Shaping a nanobody against a glycerophosphoryl diester phosphodiesterase

The target, a glycerophosphoryl diester phosphodiesterase from Burkholderiales: MVARHAARLWHGAAVPPLLSSFDIAALEGAMQSQPELPRGLLLEELWSGWLETALRLGCVAVICDYALWNPSSVTQAKNAGLRTLSYTVNDELQAQRLIDLGTHGIITDRVDLFSPA

The starting binder, a nanobody: DVQLQASGGGSVQAGGSLRLSCVASQNIDDDYAVGWYRQVPGSQRERVALISDGRTHYAGSVEGRFTISRDNAKNSIYLQMNNLKPEDSAVYYCRATSENSYWGQGTQVTVSS

A model of the two together, with the target as the first chain:
Amino acid sequence: MVARHAARLWHGAAVPPLLSSFDIAALEGAMQSQPELPRGLLLEELWSGWLETALRLGCVAVICDYALWNPSSVTQAKNAGLRTLSYTVNDELQAQRLIDLGTHGIITDRVDLFSPA
Amino acid sequence: DVQLQASGGGSVQAGGSLRLSCVASQNIDDDYAVGWYRQVPGSQRERVALISDGRTHYAGSVEGRFTISRDNAKNSIYLQMNNLKPEDSAVYYCRATSENSYWGQGTQVTVSS
């Protein structure tokens, strides 16, 4: 239902494990049962209200399909105090785009390709 | 609950075209992200096309050949599929997503070489 996920920041230390899910109900359950543990909203699509939902769930991060970030969505999330993370990034050009957009980090299947500094 | 009914699949020769349609039982407006996914047996479902946050996204394998569109007045989502290839053969599913996600039942597309 909810799993712990690790992410790598472009700058800084590794992100502590997040309770992450695409499933809103699962994150609501995690918020009620383990409110002290940090949560991330996984997004496969940027539907209307995604930001408000992440904030309502007390998320510390939004973890978006790498192709979905754009200047507006990154700015909105950062202004709301959320970490902006991406999945699954295995291409150096995609990673550079996400760095240039100002996102915070990634989750990748090939950690040896995108190690944070 | 939103019910989605996908249609328009069928058999076609390589190089041909098909247009998939997906009709929702209730109004789906721009609050919903809408997309088409496909799956071959034994593989994970793949996102093919998406309208999200006012933008379109396509899988690299279909970019330039497929076009997603929506008609909110008709509660419908479409996928125009041109220059079809045998590797496009799959069951195609429409999806509409907000905090809740709804899937169509799928429509088979078969492309012969």

The site centers on a target loop running Glu44, Glu45, Leu46, Trp47 and Ser48, with Phe22, Thr53, Arg56, Asp65 and Leu68 nearby. The binder meets it with all three CDR loops and some framework. Numbering is sequential along each chain, with no antibody scheme.

All structures and binding effects here come from computation, not measurement. Each step mutates the baseline, the best design so far. Mutated positions always belong to the binder.

Problem 1. In CDR1, Asp30 has no steady contact; in CDR2, Ser52 hydrogen-bonds to the target's Leu46 backbone. Does D30T/S52F weaken or strengthen the grip?

Solution. It greatly weakens the predicted grip, leaving no reliable pose. Phenylalanine cannot replace serine's side-chain hydrogen bond, though either mutation could be responsible.

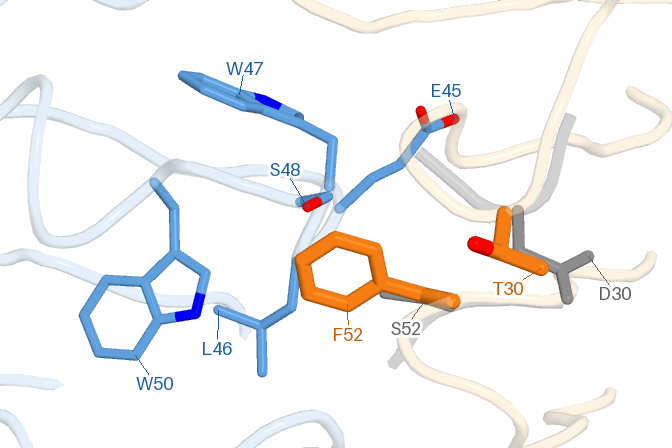
D30T/S52F beside target Glu45 to Ser48, with old side chains gray, new ones orange and target residues blue. Only one of the repeated predictions is pictured each time, with dashes for its possible hydrogen bonds; the discussion ignores those that don't recur across predictions.

Problem 2. Thr97 in CDR3 hydrogen-bonds to the target's Glu45 and rests against Trp47. With T97R, which way would binding move?

Solution. Upward, the prediction says, and T97R joins the baseline. Arg97 lies against both residues, forms a salt bridge with Glu45 and hydrogen-bonds to the target's Phe22 backbone. Its reach and charge apparently outweigh two losses: binder Tyr37's hold on Glu44 and binder Asp53's backbone bond to Leu46.

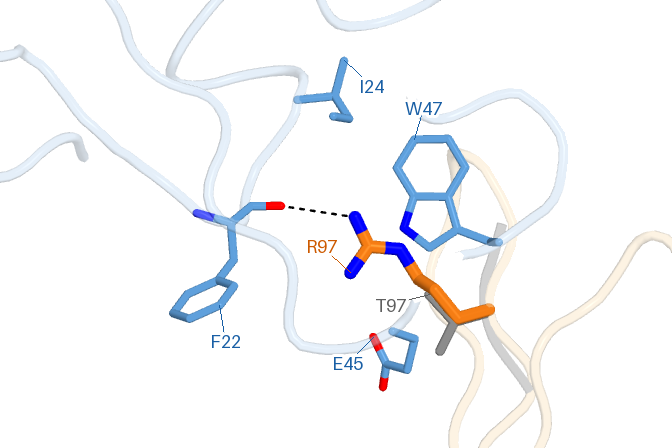
T97R with target Phe22, Ile24, Glu45 and Trp47.

Problem 3. Asp53 in CDR2 leans on the target's Leu46, and Ser98 in CDR3 grazes Trp47. Where does D53L/S98Y stand against the baseline?

Solution. Ahead in predicted binding, so both are kept. Leu53 covers Leu46, Trp47 and Ser48, while Tyr98 settles against Trp47. Burying more nonpolar surface probably helps, though the credit cannot be divided.

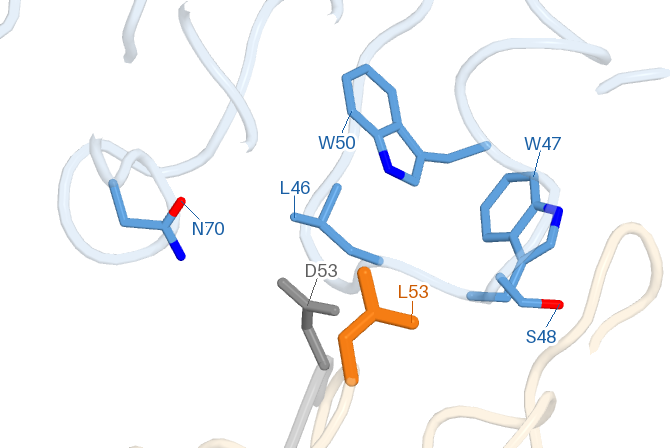
D53L with target Leu46, Trp47 and Ser48.

Problem 4. Asp31 in CDR1 holds the target's Ser48 with hydrogen bonds, one between backbones, and Leu53 covers Leu46 to Ser48. What would you expect from D31N/L53V?

Solution. Expect much weaker binding, with no dependable pose. Both changes look mild, but asparagine drops a charge and valine shortens the reach; either might matter.

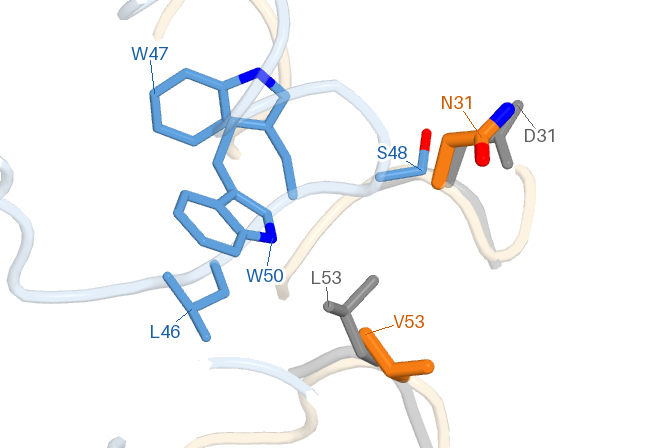
D31N/L53V with target Leu46 to Ser48.

Problem 5. Ser52 bonds to the target's Leu46. Glu99 in CDR3 touches Trp47, hydrogen-bonds to Thr53 and pairs with Arg56. Does S52R/E99G loosen or tighten the grip?

Solution. It loosens the predicted grip sharply, and the pose becomes uncertain. Glycine gives up the glutamate's side-chain interactions, and arginine may crowd position 52.

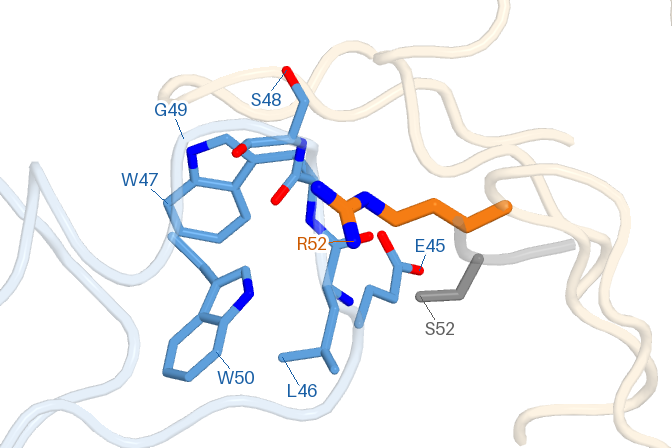
S52R with target Glu45 to Trp50.

Problem 6. Ser52 and Leu53 both meet the target's Leu46. If the baseline acquires S52R/L53P, where does binding go?

Solution. Far downward in the model, with no settled pose. Besides arginine's bulk, proline restricts the backbone and could distort CDR2.

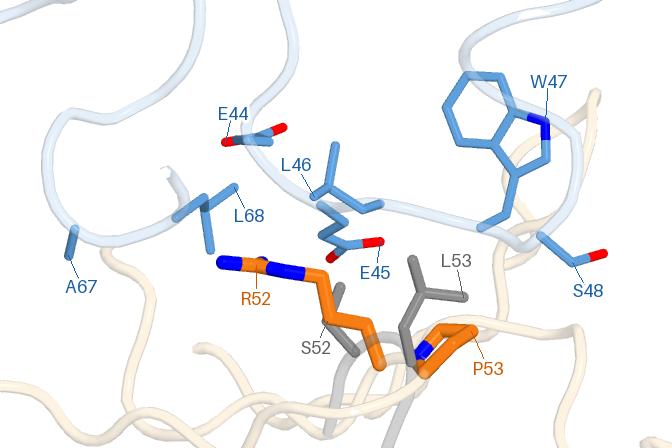
S52R/L53P with target Glu44 to Ser48 and Leu68.

Problem 7. Arg97 bonds to the target's Phe22 backbone and lies against Glu45 and Trp47. How does R97L compare with the baseline?

Solution. It is predicted far behind, without a trustworthy pose. Threonine and arginine can both donate hydrogen bonds and leucine's side chain cannot, suggesting that this spot beside Glu45 needs polarity.

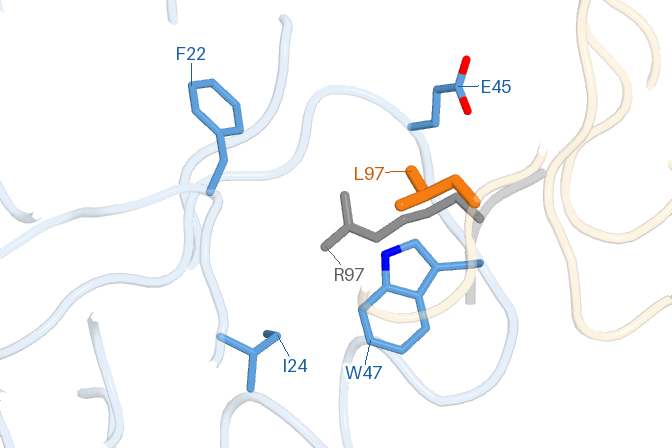
R97L with target Phe22, Glu45 and Trp47.

Problem 8. Leu53 covers the target's Leu46 to Ser48, and Arg95 in CDR3 forms salt bridges with Glu44 and Glu45. What should L53T/R95Y do?

Solution. Expect far weaker binding and no clear pose. Threonine offers less nonpolar surface, and tyrosine puts an uncharged ring near two acids; their effects cannot be separated.

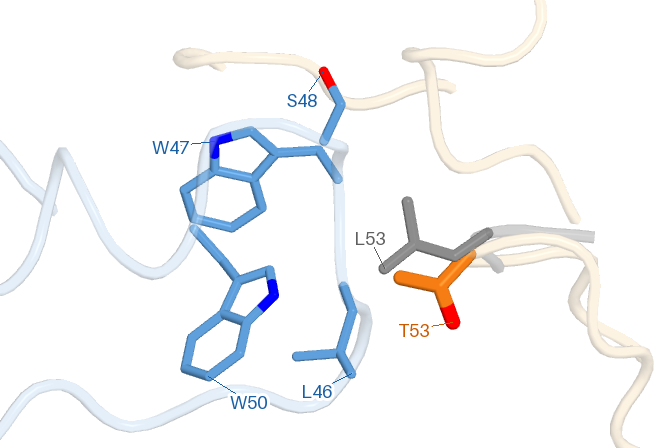
L53T with target Leu46 to Ser48.

Problem 9. Asp31 bonds to the target's Ser48, and Ser52 to Leu46. Does D31P/S52N strengthen or weaken the hold?

Solution. It weakens the predicted hold severely, and no reliable pose emerges. Proline lacks a backbone NH and a polar side chain, so it may disrupt the pairing with Ser48, while asparagine enlarges position 52.

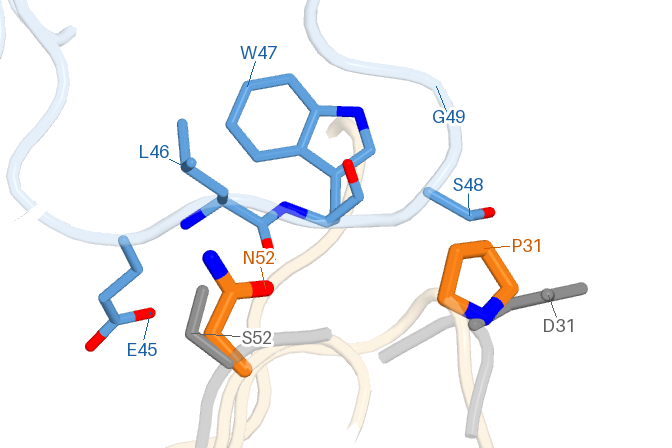
D31P/S52N with target Glu45 to Gly49.

Problem 10. Ser52 bonds to the target's Leu46, and Arg95 pairs with Glu44 and Glu45. Which direction does S52N/R95Y take binding?

Solution. Steeply downward, by prediction, with the pose unresolved. Both mutations have appeared in poor variants, but neither alone, so the cause stays open.

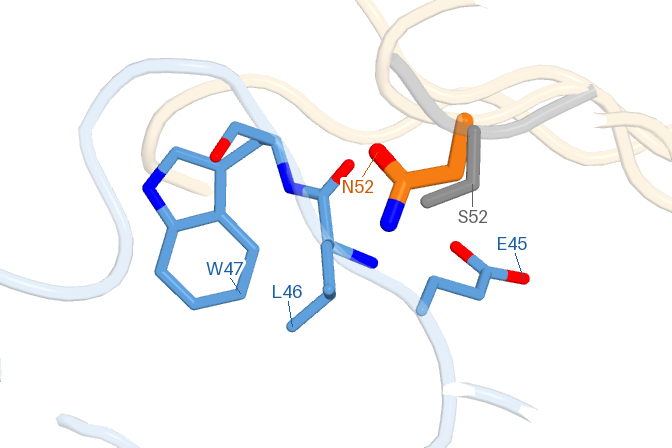
S52N with target Glu45, Leu46 and Trp47.

Problem 11. Ala33 in CDR1 sits against the target's Glu45, and Arg55 in CDR2 just brushes Asn70. Where does A33T/R55K rank?

Solution. Far behind in predicted binding, with no convincing pose. Lysine keeps the charge at a marginal contact, so crowding by the branched threonine seems likelier, though unproven.

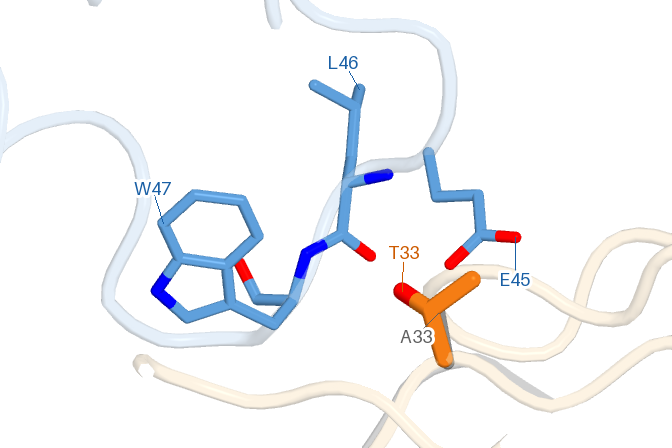
A33T with target Glu45, Leu46 and Trp47.

Problem 12. Leu53 and Tyr98 both touch the target's Trp47. What do you expect of L53W/Y98E?

Solution. Expect much weaker binding, with the pose in doubt. Tryptophan may be too large at 53, and glutamate trades a ring for a charge.

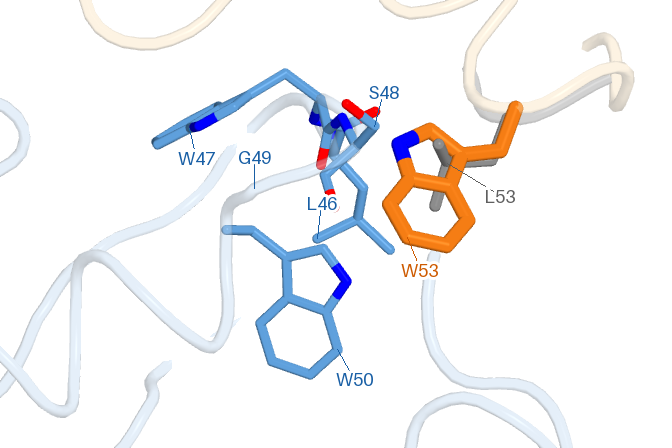
L53W with target Leu46 to Trp50.

Problem 13. Ala33 meets the target's Glu45, and Leu53 spans Leu46 to Ser48. Does A33V/L53Y weaken or strengthen the grip?

Solution. It greatly weakens the modelled grip, leaving no firm pose. Both mutations add bulk where space may be short.

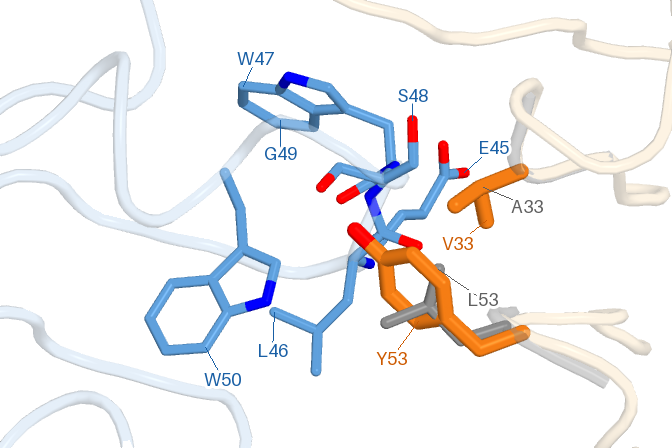
A33V/L53Y with target Glu45 to Trp50.

Problem 14. Ser52 hydrogen-bonds to the target's Leu46 backbone. Which way would S52Q alone move binding?

Solution. Far downward in the prediction, with no credible pose. This isolates position 52. Glutamine can also hydrogen-bond, so serine's small size probably matters.

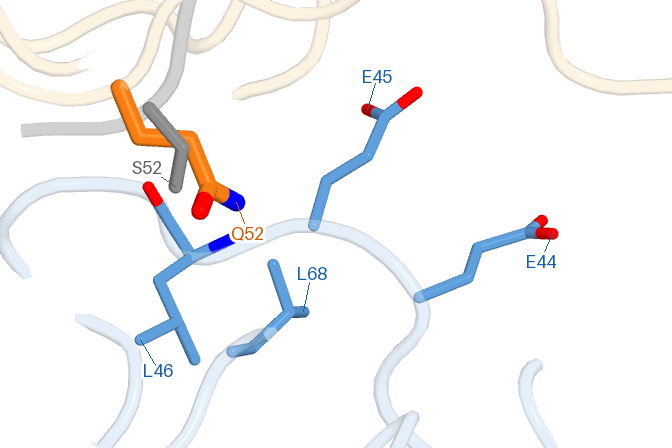
S52Q with target Glu44, Glu45, Leu46 and Leu68.

Problem 15. Arg55 skims the target's Asn70, and Tyr98 rests on Trp47. Where does R55S/Y98M stand?

Solution. Ahead in predicted binding, and both enter the baseline. Ser55 makes no steady contact, while Met98 stays on Trp47. Binder His57 now reaches Ala67, and binder Glu99 reaches Ile24, though it also nears the like-charged Glu28. Flexible methionine may let the interface settle, but neither mutation is tested alone.

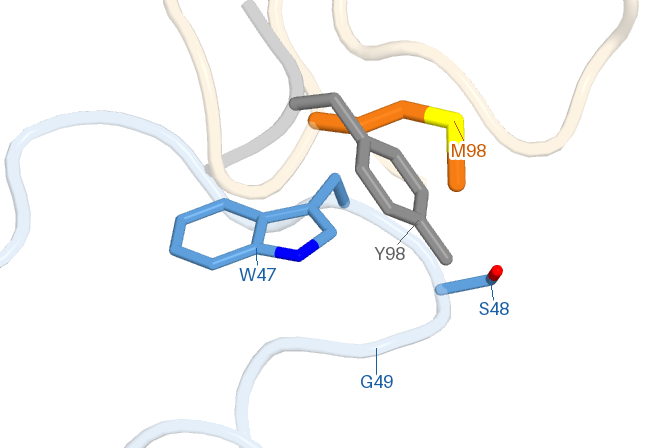
Y98M with target Trp47, Ser48 and Gly49.

Problem 16. Arg95 forms salt bridges with the target's Glu44 and Glu45, and Met98 lies on Trp47. What would R95T/M98D bring?

Solution. Expect roughly unchanged binding; the baseline stays. Thr95 has no steady contact and Asp98 only grazes Trp47. Binder Arg97 regains a salt bridge with Glu45, which may compensate.

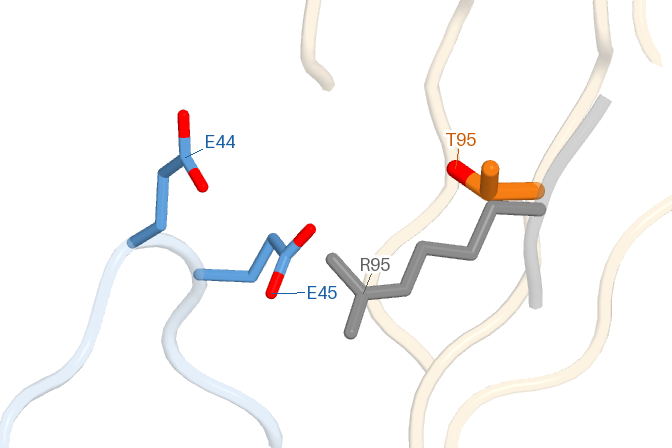
R95T with target Glu44 and Glu45.

Problem 17. Asp31 bonds to the target's Ser48, and Ser52 to Leu46. Does D31R/S52N tighten or loosen the grip?

Solution. It loosens the predicted grip greatly. Arg31 keeps the backbone bond to Ser48 but loses the other hydrogen bond. Asn52 still bonds to Leu46 and also presses against it. With so much retained, the contacts do not explain the size of the drop.

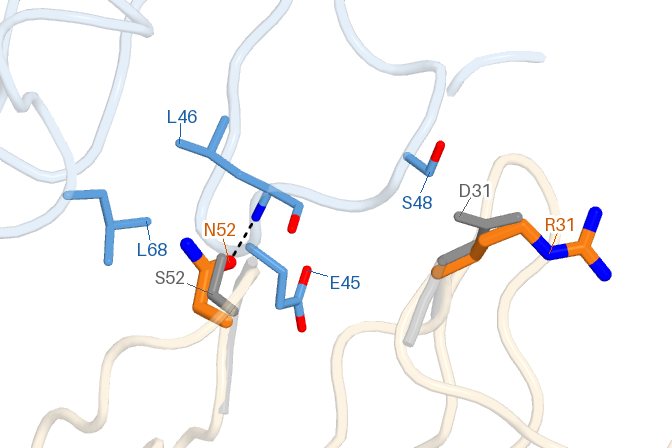
D31R/S52N with target Glu45, Leu46, Ser48 and Leu68.

Problem 18. Leu53 covers the target's Leu46 to Ser48, and Arg97 now touches only Trp47. With L53H/R97Y, where would binding go?

Solution. Far downward, as computed, with no stable placement. Rigid rings may fit poorly here, and tyrosine lacks arginine's positive charge near Glu45.

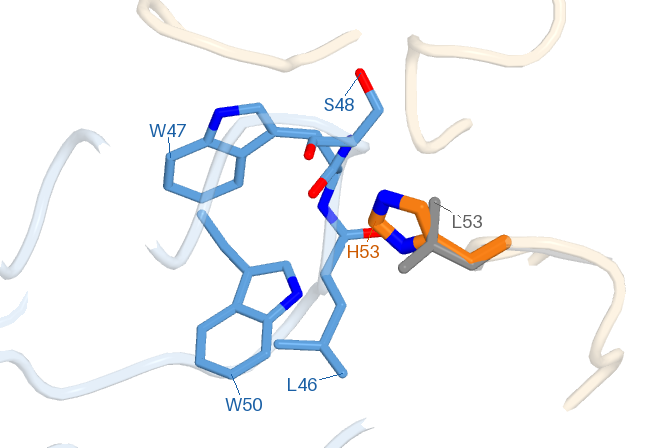
L53H with target Leu46 to Ser48.

Problem 19. Leu50 in CDR2 lies against the target's Glu45, and Ser52 bonds to Leu46. How does L50Y/S52M compare with the baseline?

Solution. It is predicted far behind, with no reliable pose. Methionine fits the pattern of larger residues faring poorly at 52, leaving the tyrosine's effect unknown.

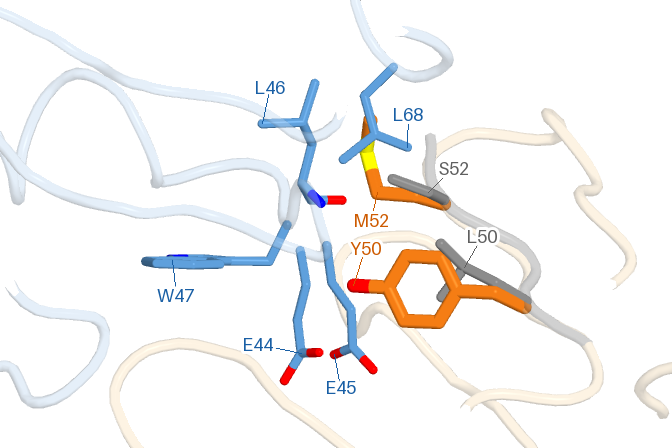
L50Y/S52M with target Glu44 to Trp47 and Leu68.

The best design carries D53L/R55S/T97R/S98M and is predicted to bind far better than the start, with a confidently modelled interface: DVQLQASGGGSVQAGGSLRLSCVASQNIDDDYAVGWYRQVPGSQRERVALISLGSTHYAGSVEGRFTISRDNAKNSIYLQMNNLKPEDSAVYYCRARMENSYWGQGTQVTVSS

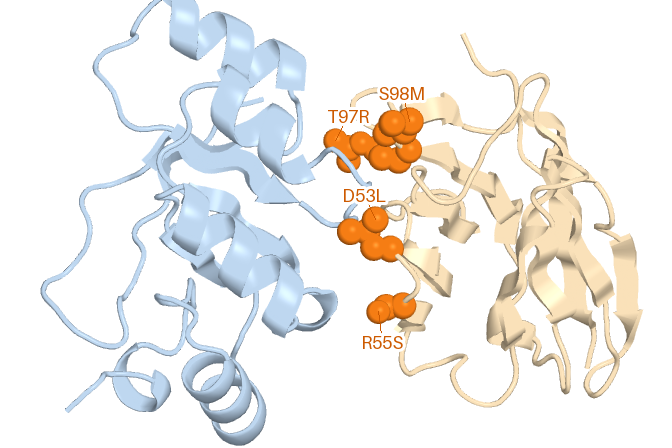
The final complex, with the target pale blue, the binder pale orange and side chains changed from the start as orange spheres.

The predictions favor a binder that grips the target's Glu44 to Ser48 loop by its backbone while covering Trp47. On the binder, keep Asp31 against Ser48, a small serine at 52 against Leu46, and leucine at 53 across Leu46 to Ser48. Arginine is favored at 97, beside Trp47 and near Glu45. Glu99 pairs with Thr53 and Arg56, while framework Tyr37 and Arg47, never varied, meet Glu45, Glu44 and Asp65.

Positions 55, 95 and 98 look more forgiving, with methionine at 98 in the best design. Avoid enlarging Ser52 or putting leucine at 97. Branching at 33, tyrosine at 95 and replacements for Asp31, Leu50, Leu53 or Glu99 also accompany weaker predicted binding, although that evidence comes only from paired mutations.